Side-chain edits to a minibinder against a DUF4913 domain-containing protein

The site on this DUF4913 domain-containing protein from Nocardiaceae posed a mixed chemical problem. Tryptophan, leucine and proline side chains lay among acidic and basic groups, many of them on loops, so a binder had to cover nonpolar surface without leaving buried charges unpaired.

Target sequence: MSGVDEACTWVGYGPLTCDPVPAGWVADDLADLSHEHPIPIGEDADELPAPAFLRLEDFVEKYLCHVINRQIDDKPGRGLSWDRRWWQHQEVVSRLKALWWAFEEARSSPDDPAAMSSWWLRHCDPHMRVLLDGESGPMSNADVDGSWPGHGTLLIAYPPEGWQAPKYLTP

Starting minibinder, 69 residues in three helices: SQKEHDKAATKAIQYALKAKLAKTKKDIIKAYKKFKANYDLIKNDEHLKDFVVMLDLLMAYVRRKIARA

Predicted complex (target, then binder):
Amino acid sequence: MSGVDEACTWVGYGPLTCDPVPAGWVADDLADLSHEHPIPIGEDADELPAPAFLRLEDFVEKYLCHVINRQIDDKPGRGLSWDRRWWQHQEVVSRLKALWWAFEEARSSPDDPAAMSSWWLRHCDPHMRVLLDGESGPMSNADVDGSWPGHGTLLIAYPPEGWQAPKYLTP
Amino acid sequence: SQKEHDKAATKAIQYALKAKLAKTKKDIIKAYKKFKANYDLIKNDEHLKDFVVMLDLLMAYVRRKIARA
Repeated sequence: MSGVDEACTWVGYGPLTCDPVPAGWVADDLADLSHEHPIPIGEDADELPAPAFLRLEDFVEKYLCHVINRQIDDKPGRGLSWDRRWWQHQEVVSRLKALWWAFEEARSSPDDPAAMSSWWLRHCDPHMRVLLDGESGPMSNADVDGSWPGHGTLLIAYPPEGWQAPKYLTP
Repeated sequence: SQKEHDKAATKAIQYALKAKLAKTKKDIIKAYKKFKANYDLIKNDEHLKDFVVMLDLLMAYVRRKIARA
């Protein structure tokens, strides 16, 4: 998994890594290099794309809110809903962070002229479908006066001691 | 200043991308050192905290690439 996934999956920002690197090997390798050479002054990264936005709120305020043009319902519980205080909702913030990072990846793919189209179809549309859902979305009870504080978190119980997730059957 | 930190954040991700695109271990490490130097300047900047999370993911990726190169 780790070697195969690392080799060629995509360009741009954002990692495909979920697996930790063996700590001893990488640390030794990097320690040897950190103190041996001055970093060359003038080696230029300017030819690579700079990020459009360094902050989530800039992505939302300067780009996203201008490109999502949909009829927002004035009444909660139906149609499409958007809370102007979007930052108050953890699911909204989490999904918009993921959308922002995917946006920056798409922008930094100079060899893929379809990267932004893929961003819309694979990331933006599915997230906005959830976020704007006026019946069940994270902002579904938003109102114009801003008095609604958002939905609560999931209520859970805890597994009994000794519980383990079932393993999938294999042939 | 924030302006200086924003420049360092921009450089950090540009060098991370350069490390990601590099073909040889030597070039990957060279770009990684510049990535880390800029990252270290801004890793505690509250105004960049969400961007730093993205850089953390890139850091993990680049370190794995070095290990496998």

All structures and binding outcomes described here were computed, and none was measured.

At the start, binder helix 1 ran along the target from Glu43 to Arg55, helix 2 met target Leu33 and Ile39, and helix 3 lay against target Trp100 and Trp101. Each trial edited the best design so far and was compared with it.

Trial 1 changed binder Leu48 to Tyr and Arg63 to Val, and predicted affinity was far lower than for the starting design. Leu48, in the loop before helix 3, had rested against target Leu54, and Arg63, in helix 3, against target Val26 and Leu30. The variant could not be placed reliably. A bulkier loop residue or a shorter helix residue might each have spoiled the fit, and neither edit was kept.

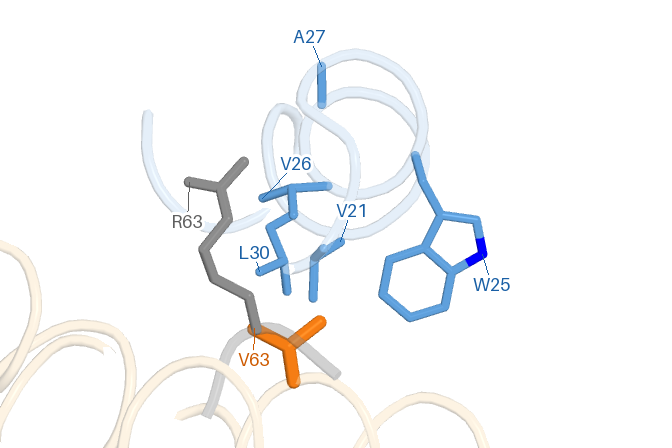
Arg63 to Val, with the old side chain gray, the new one orange, and target Val21, Trp25, Val26, Ala27 and Leu30 blue. Here and below, any dashes link polar atoms that lie close in one sampled model; a bond that most other predictions lack is treated as absent in the text.

In trial 2, Leu21 to Tyr and Val53 to Ile were predicted to disfavor binding. In helix 1, position 21 exchanged nonpolar contact with target Val11 for a glancing approach to target Glu105, Ser108 and Ser109. In helix 3, Ile53 retained the valine's contact with target Trp101 and also reached target Tyr13. The lost leucine packing was a plausible cost, and the starting design stood.

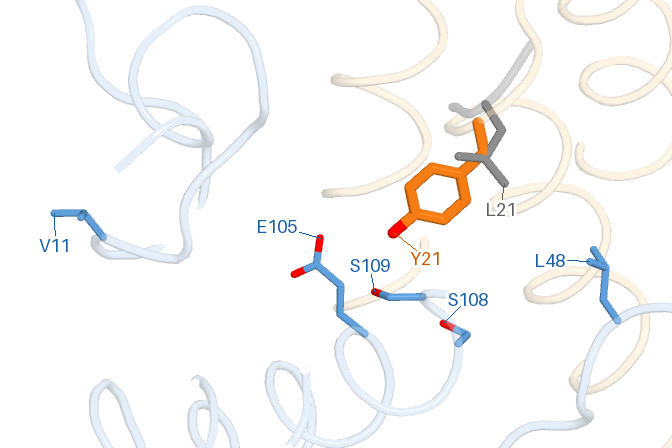
Leu21 to Tyr, with target Val11, Leu48, Glu105, Ser108 and Ser109.

With Val53 to Glu and Lys65 to Glu in trial 3, the binder was modelled to bind more tightly. Glu53 stayed against target Trp101 and added a salt bridge to target Lys97, suggesting that its methylene groups suited the ring while its carboxylate suited the lysine. Position 65, also in helix 3, had no lasting contact before or after. The binder shifted, pairing its Lys33 with target Asp32 and drawing its Ala67 away from target Trp25, among other changes. Both edits were carried forward.

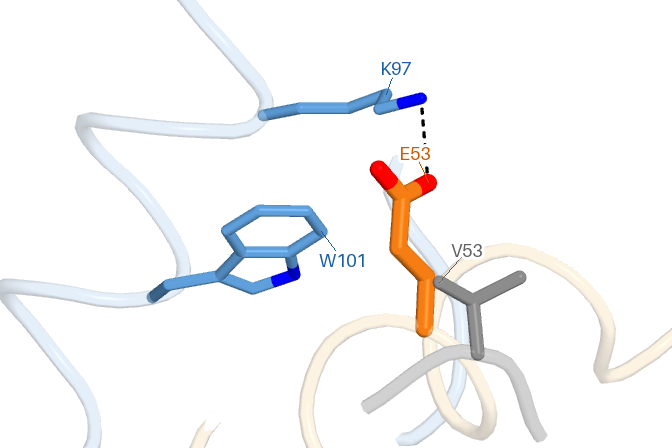
Val53 to Glu, with target Lys97 and Trp101.

Trial 4 introduced Tyr15 to Arg and Glu53 to Phe, which according to the model probably lowered affinity sharply. Tyr15, in helix 1, had lain against target Asp44 and Ala45. No dependable arrangement emerged for the variant. Phenylalanine could not preserve the salt bridge to target Lys97, but losing the tyrosine ring might also have mattered. The pair was dropped.

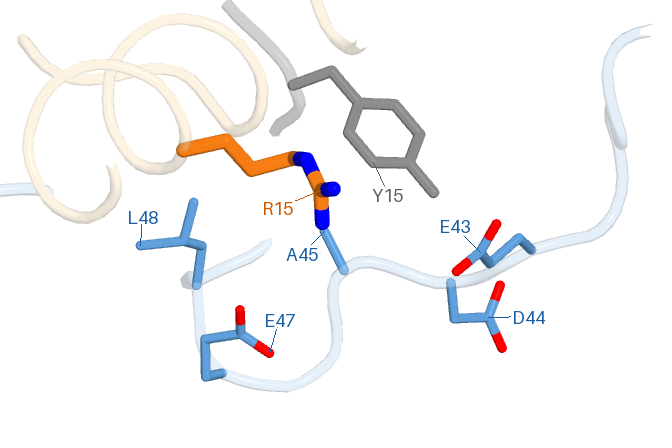
Tyr15 to Arg, with the variant laid onto the earlier design's pose, beside target Glu43, Asp44, Ala45, Glu47 and Leu48.

When Ala16 to Tyr and Asp56 to His entered the binder in trial 5, predicted affinity rose. Neither original residue had engaged the target consistently. His56, in helix 3, settled against target Leu16, Thr17 and Cys18 and hydrogen-bonded to the Thr17 backbone, while Tyr16, in helix 1, grazed target Glu105. An accompanying shift brought binder Leu17 onto target Leu48 and Pro49 but cost some helix 2 contacts. The larger side chains seemed to reach previously unused surface, and this became the best design so far.

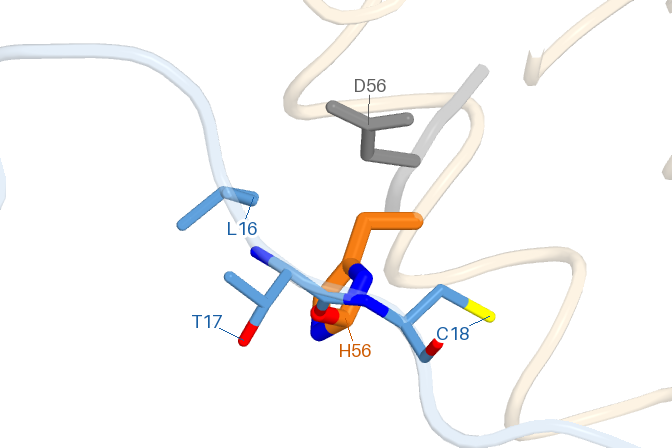
Asp56 to His, with target Leu16, Thr17 and Cys18.

Trial 6 combined Thr10 to Leu with Glu53 to Trp, and computed affinity was far lower. Thr10, in helix 1, had fitted against target Ala50 and Pro51, and Glu53 against target Lys97 and Trp101. The model could not settle on a placement, so crowding by the larger residues and loss of the salt bridge remained only possible causes. Both edits were discarded.

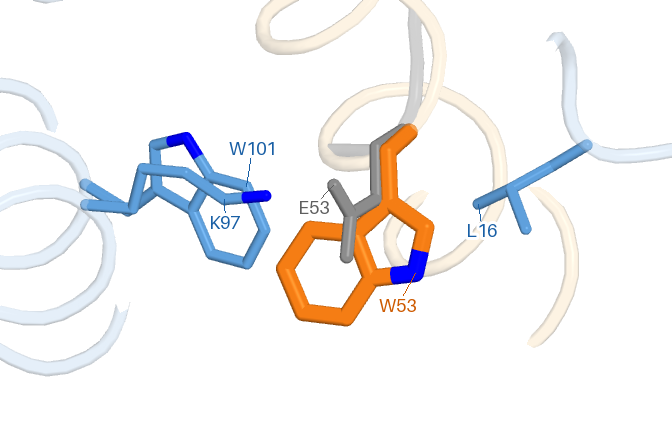
Glu53 to Trp, with the variant laid onto the earlier design's pose, beside target Leu16, Lys97 and Trp101.

In trial 7, Tyr15 to Met and Tyr16 to Arg were predicted to strongly disfavor binding. Tyr15 had covered target Asp44 and Ala45 and hydrogen-bonded to Asp44, whereas Tyr16 had only brushed target Glu105. The new contacts were too uncertain to interpret. Removing adjacent aromatic rings may have deprived helix 1 of support in this design, and the tyrosines stayed.

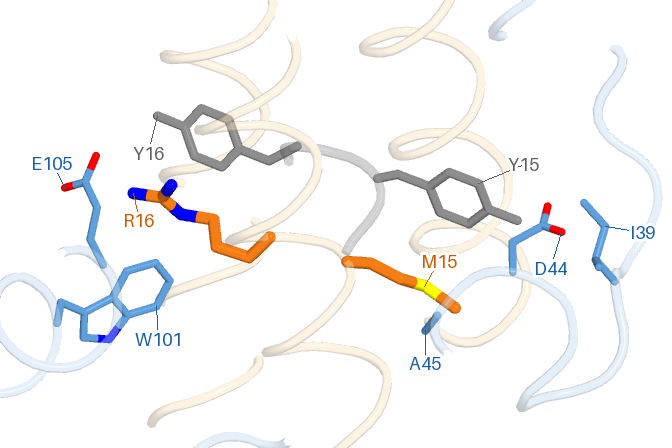
Tyr15 to Met and Tyr16 to Arg, with target Ile39, Asp44, Ala45, Trp101 and Glu105.

With Tyr15 to Leu and Lys34 to Leu in trial 8, the binder was expected to bind much more loosely. Lys34, in helix 2, had leaned on target Ile39 and formed a salt bridge with target Asp44, the hydrogen-bond partner of binder Tyr15. Leucine side chains can supply neither polar interaction, which might have left that carboxylate unsatisfied, although no trustworthy complex was obtained. Neither edit was retained.

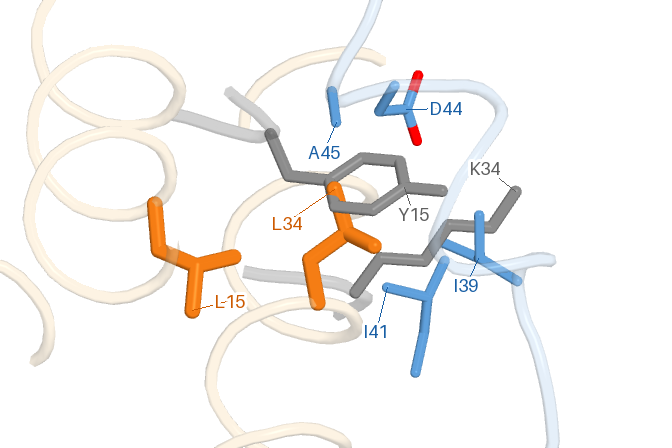
Lys34 to Leu and Tyr15 to Leu, with target Ile39, Ile41, Asp44 and Ala45.

Trial 9 introduced Ile13 to Trp and His47 to Ser, which according to the model probably boosted affinity greatly. In helix 1, Ile13 had touched only target Pro51. Trp13 spread across target Ala50, Pro51, Glu104, Glu105 and Ser108 and hydrogen-bonded to Ser108, its broad indole apparently suiting the space between a target loop and helix. In the binder loop, Ser47 kept the histidine's backbone hydrogen bond to target Arg55 and added one from its side chain. As the binder moved, its Tyr16 gained a hydrogen bond to target Glu105 and its Leu48 met target Leu54. Both edits were carried forward, their separate shares unresolved.

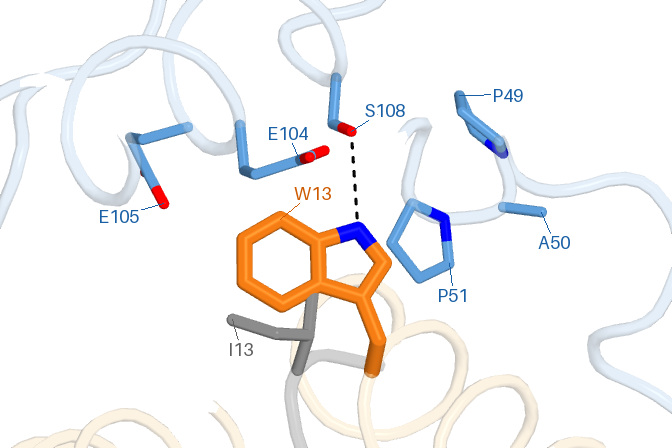
Ile13 to Trp, with target Pro49, Ala50, Pro51, Glu104, Glu105 and Ser108.

When Ser47 to Asn and Glu65 to Ile were made in trial 10, predicted affinity held about level. Asn47 kept only the backbone hydrogen bond to target Arg55, and position 65 remained clear of the target. The serine's additional bond therefore appeared dispensable. The best design so far was unchanged.

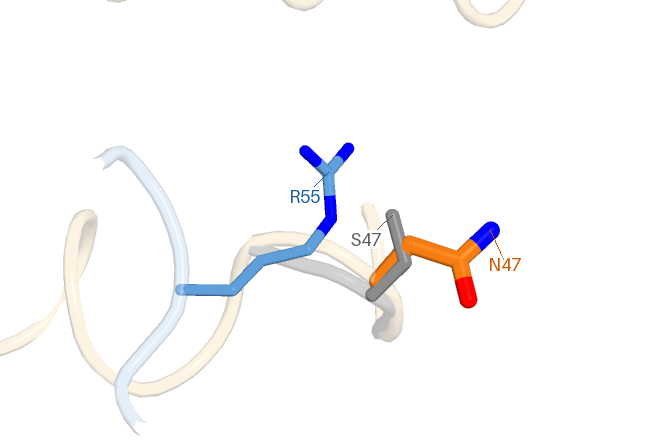
Ser47 to Asn, with the old binder laid onto the new pose, beside target Arg55.

Trial 11 paired Glu53 to Val with Arg63 to Glu, and computed affinity was similar. Val53 stayed on target Trp101 without the salt bridge to target Lys97, while position 63 left target Trp25 and Leu30 and just reached target Thr17. New hydrogen bonds from binder Tyr15 and Asn38 to the target backbone may have compensated. The salt bridge seemed inessential in this design, but the edits were not adopted.

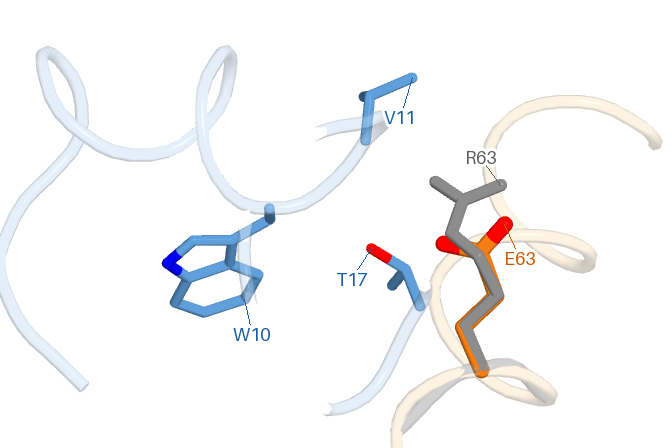
Arg63 to Glu, with the old binder laid onto the new pose, beside target Trp10, Val11 and Thr17.

In trial 12, Lys34 to Arg and Arg64 to Tyr had a roughly neutral influence on predicted binding. Arg34 gave up the lysine's contacts with target Ile39 and Asp44 and skimmed target Pro40. In helix 3, position 64 moved from target Pro22 to Trp25. Fresh packing of binder Met54 and Leu58 against target Leu16 and Pro15, respectively, possibly balanced the losses. The pair was set aside.

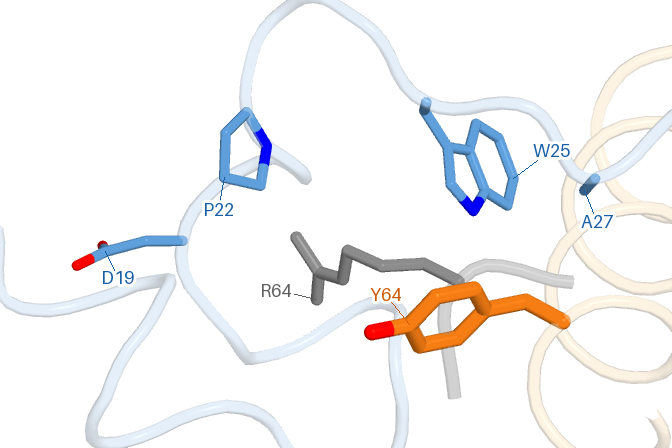
Arg64 to Tyr, with target Asp19, Pro22, Trp25 and Ala27.

With Asn38 to Leu and Leu57 to Ile in trial 13, the variant was modelled to bind much like the best design so far. Position 38, in helix 2, traded a faint contact with target Ile41 for packing against target Ile39. Position 57, in helix 3, met target Trp101 with either isomer, consistent with their similar chemistry. Binder Lys18 gained a salt bridge to target Asp44. The contacts did not explain the lack of benefit, and neither edit was kept.

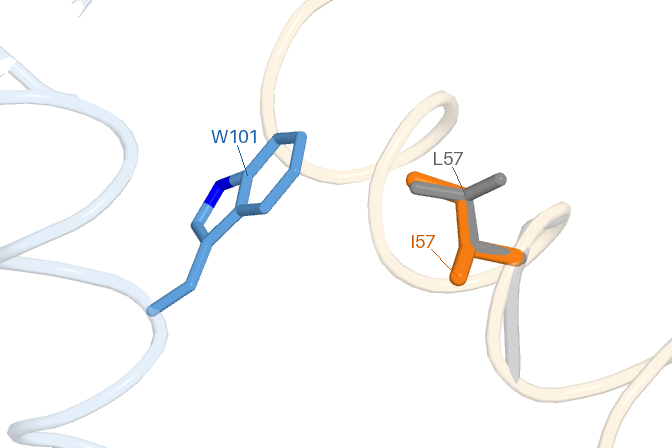
Leu57 to Ile, with the old binder laid onto the new pose, beside target Trp101.

Trial 14 introduced Tyr61 to Arg and Arg64 to Glu in helix 3, which according to the model probably left affinity about the same. Arg61 formed a salt bridge with target Glu105 where tyrosine had lacked a stable partner. However, position 64 lost target Pro22, and binder Tyr16 no longer lay against target Glu105. Gain and loss may have cancelled, and the edits were not carried forward.

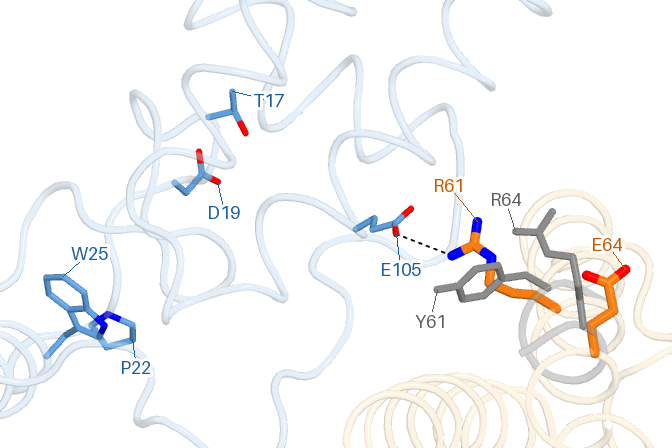
Arg64 to Glu and Tyr61 to Arg, with target Thr17, Asp19, Pro22, Trp25 and Glu105.

When Tyr15 to Gly and Ile29 to Glu were made in trial 15, predicted affinity roughly held. Glycine lost the tyrosine's contacts with target Gly42, Asp44 and Ala45, and position 29, in helix 2, lost a marginal contact with target Leu33. The contacts did not account for this tolerance. Earlier replacements of Tyr15 had different companion edits and preceded Trp13 and Ser47, and either difference could have mattered. The variant was not adopted.

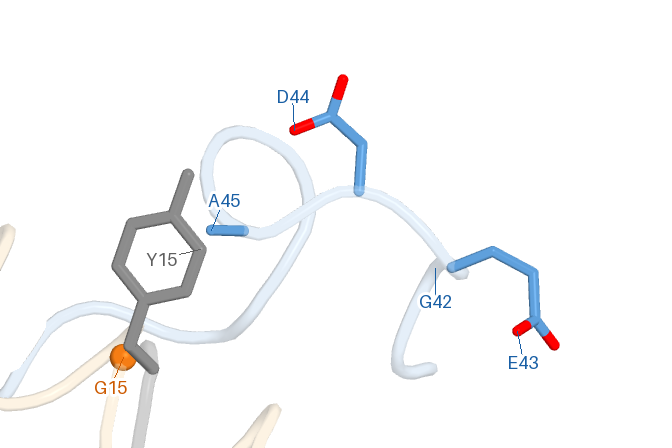
Tyr15 to Gly, with target Gly42, Glu43, Asp44 and Ala45.

Trial 16 combined Leu21 to Ile with Tyr32 to Glu, and computed affinity was similar. Either residue at position 21 only grazed target Leu48, while Glu32, in helix 2, gave up the tyrosine's packing against target Leu33. That contact seemed to contribute little, and neither edit was kept.

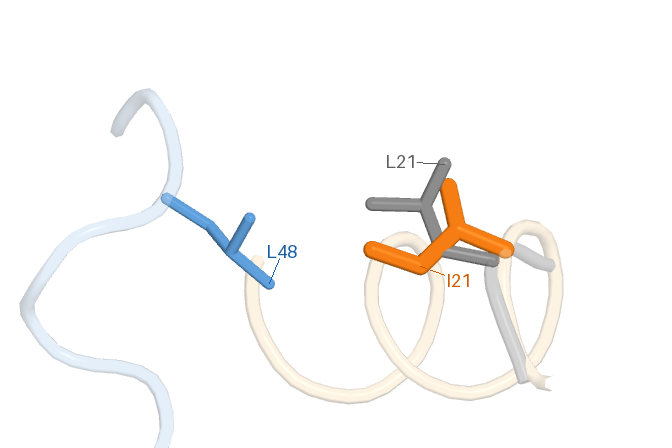
Leu21 to Ile, with the old binder laid onto the new pose, beside target Leu48.

The best design overall came from trial 9 and carried Ile13 to Trp, Ala16 to Tyr, His47 to Ser, Val53 to Glu, Asp56 to His and Lys65 to Glu. It ranked far above the start in predicted binding, and its interface was modelled with confidence.

Final sequence: SQKEHDKAATKAWQYYLKAKLAKTKKDIIKAYKKFKANYDLIKNDESLKDFVEMLHLLMAYVRREIARA

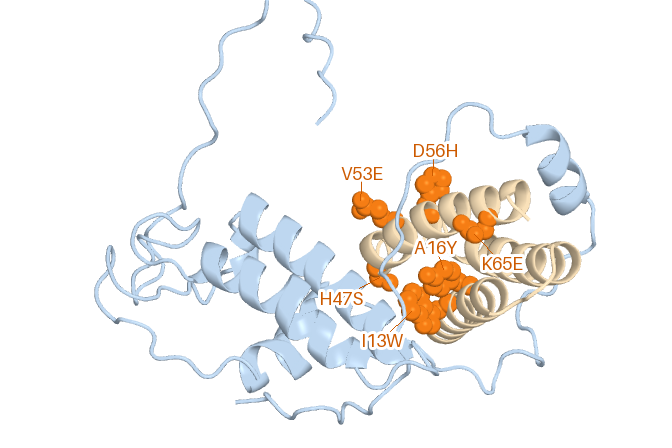
The whole final complex, with the target pale blue, the binder pale orange and the side chains that differ from the start as orange spheres.

For this target, the predictions favored large aromatic residues able to hydrogen-bond on binder helix 1, with Trp13 between target Pro51 and Ser108 and Tyr16 at target Glu105. They also favored a backbone hydrogen bond from binder position 47 to target Arg55, leucine at binder position 48 against target Leu54, and glutamate at binder position 53 beside target Lys97 and Trp101, although valine was later tolerated there. Binder His56 arrived with a predicted gain but was not among the final contacts. Never edited, binder Asp6 and Asp50 paired with target Arg55 and Lys97, while nonpolar binder Phe51 and Met54 covered target Trp100 and Trp101.

The predictions disfavored variants with aromatic residues at binder position 53, leucine at 10, tyrosine at 21 or 48, or leucines at both 15 and 34 facing target Asp44. In the final design they tolerated the changes tried in helix 2, late in helix 3 and at position 15. Because all edits came in pairs, each preference at a single position remained an inference.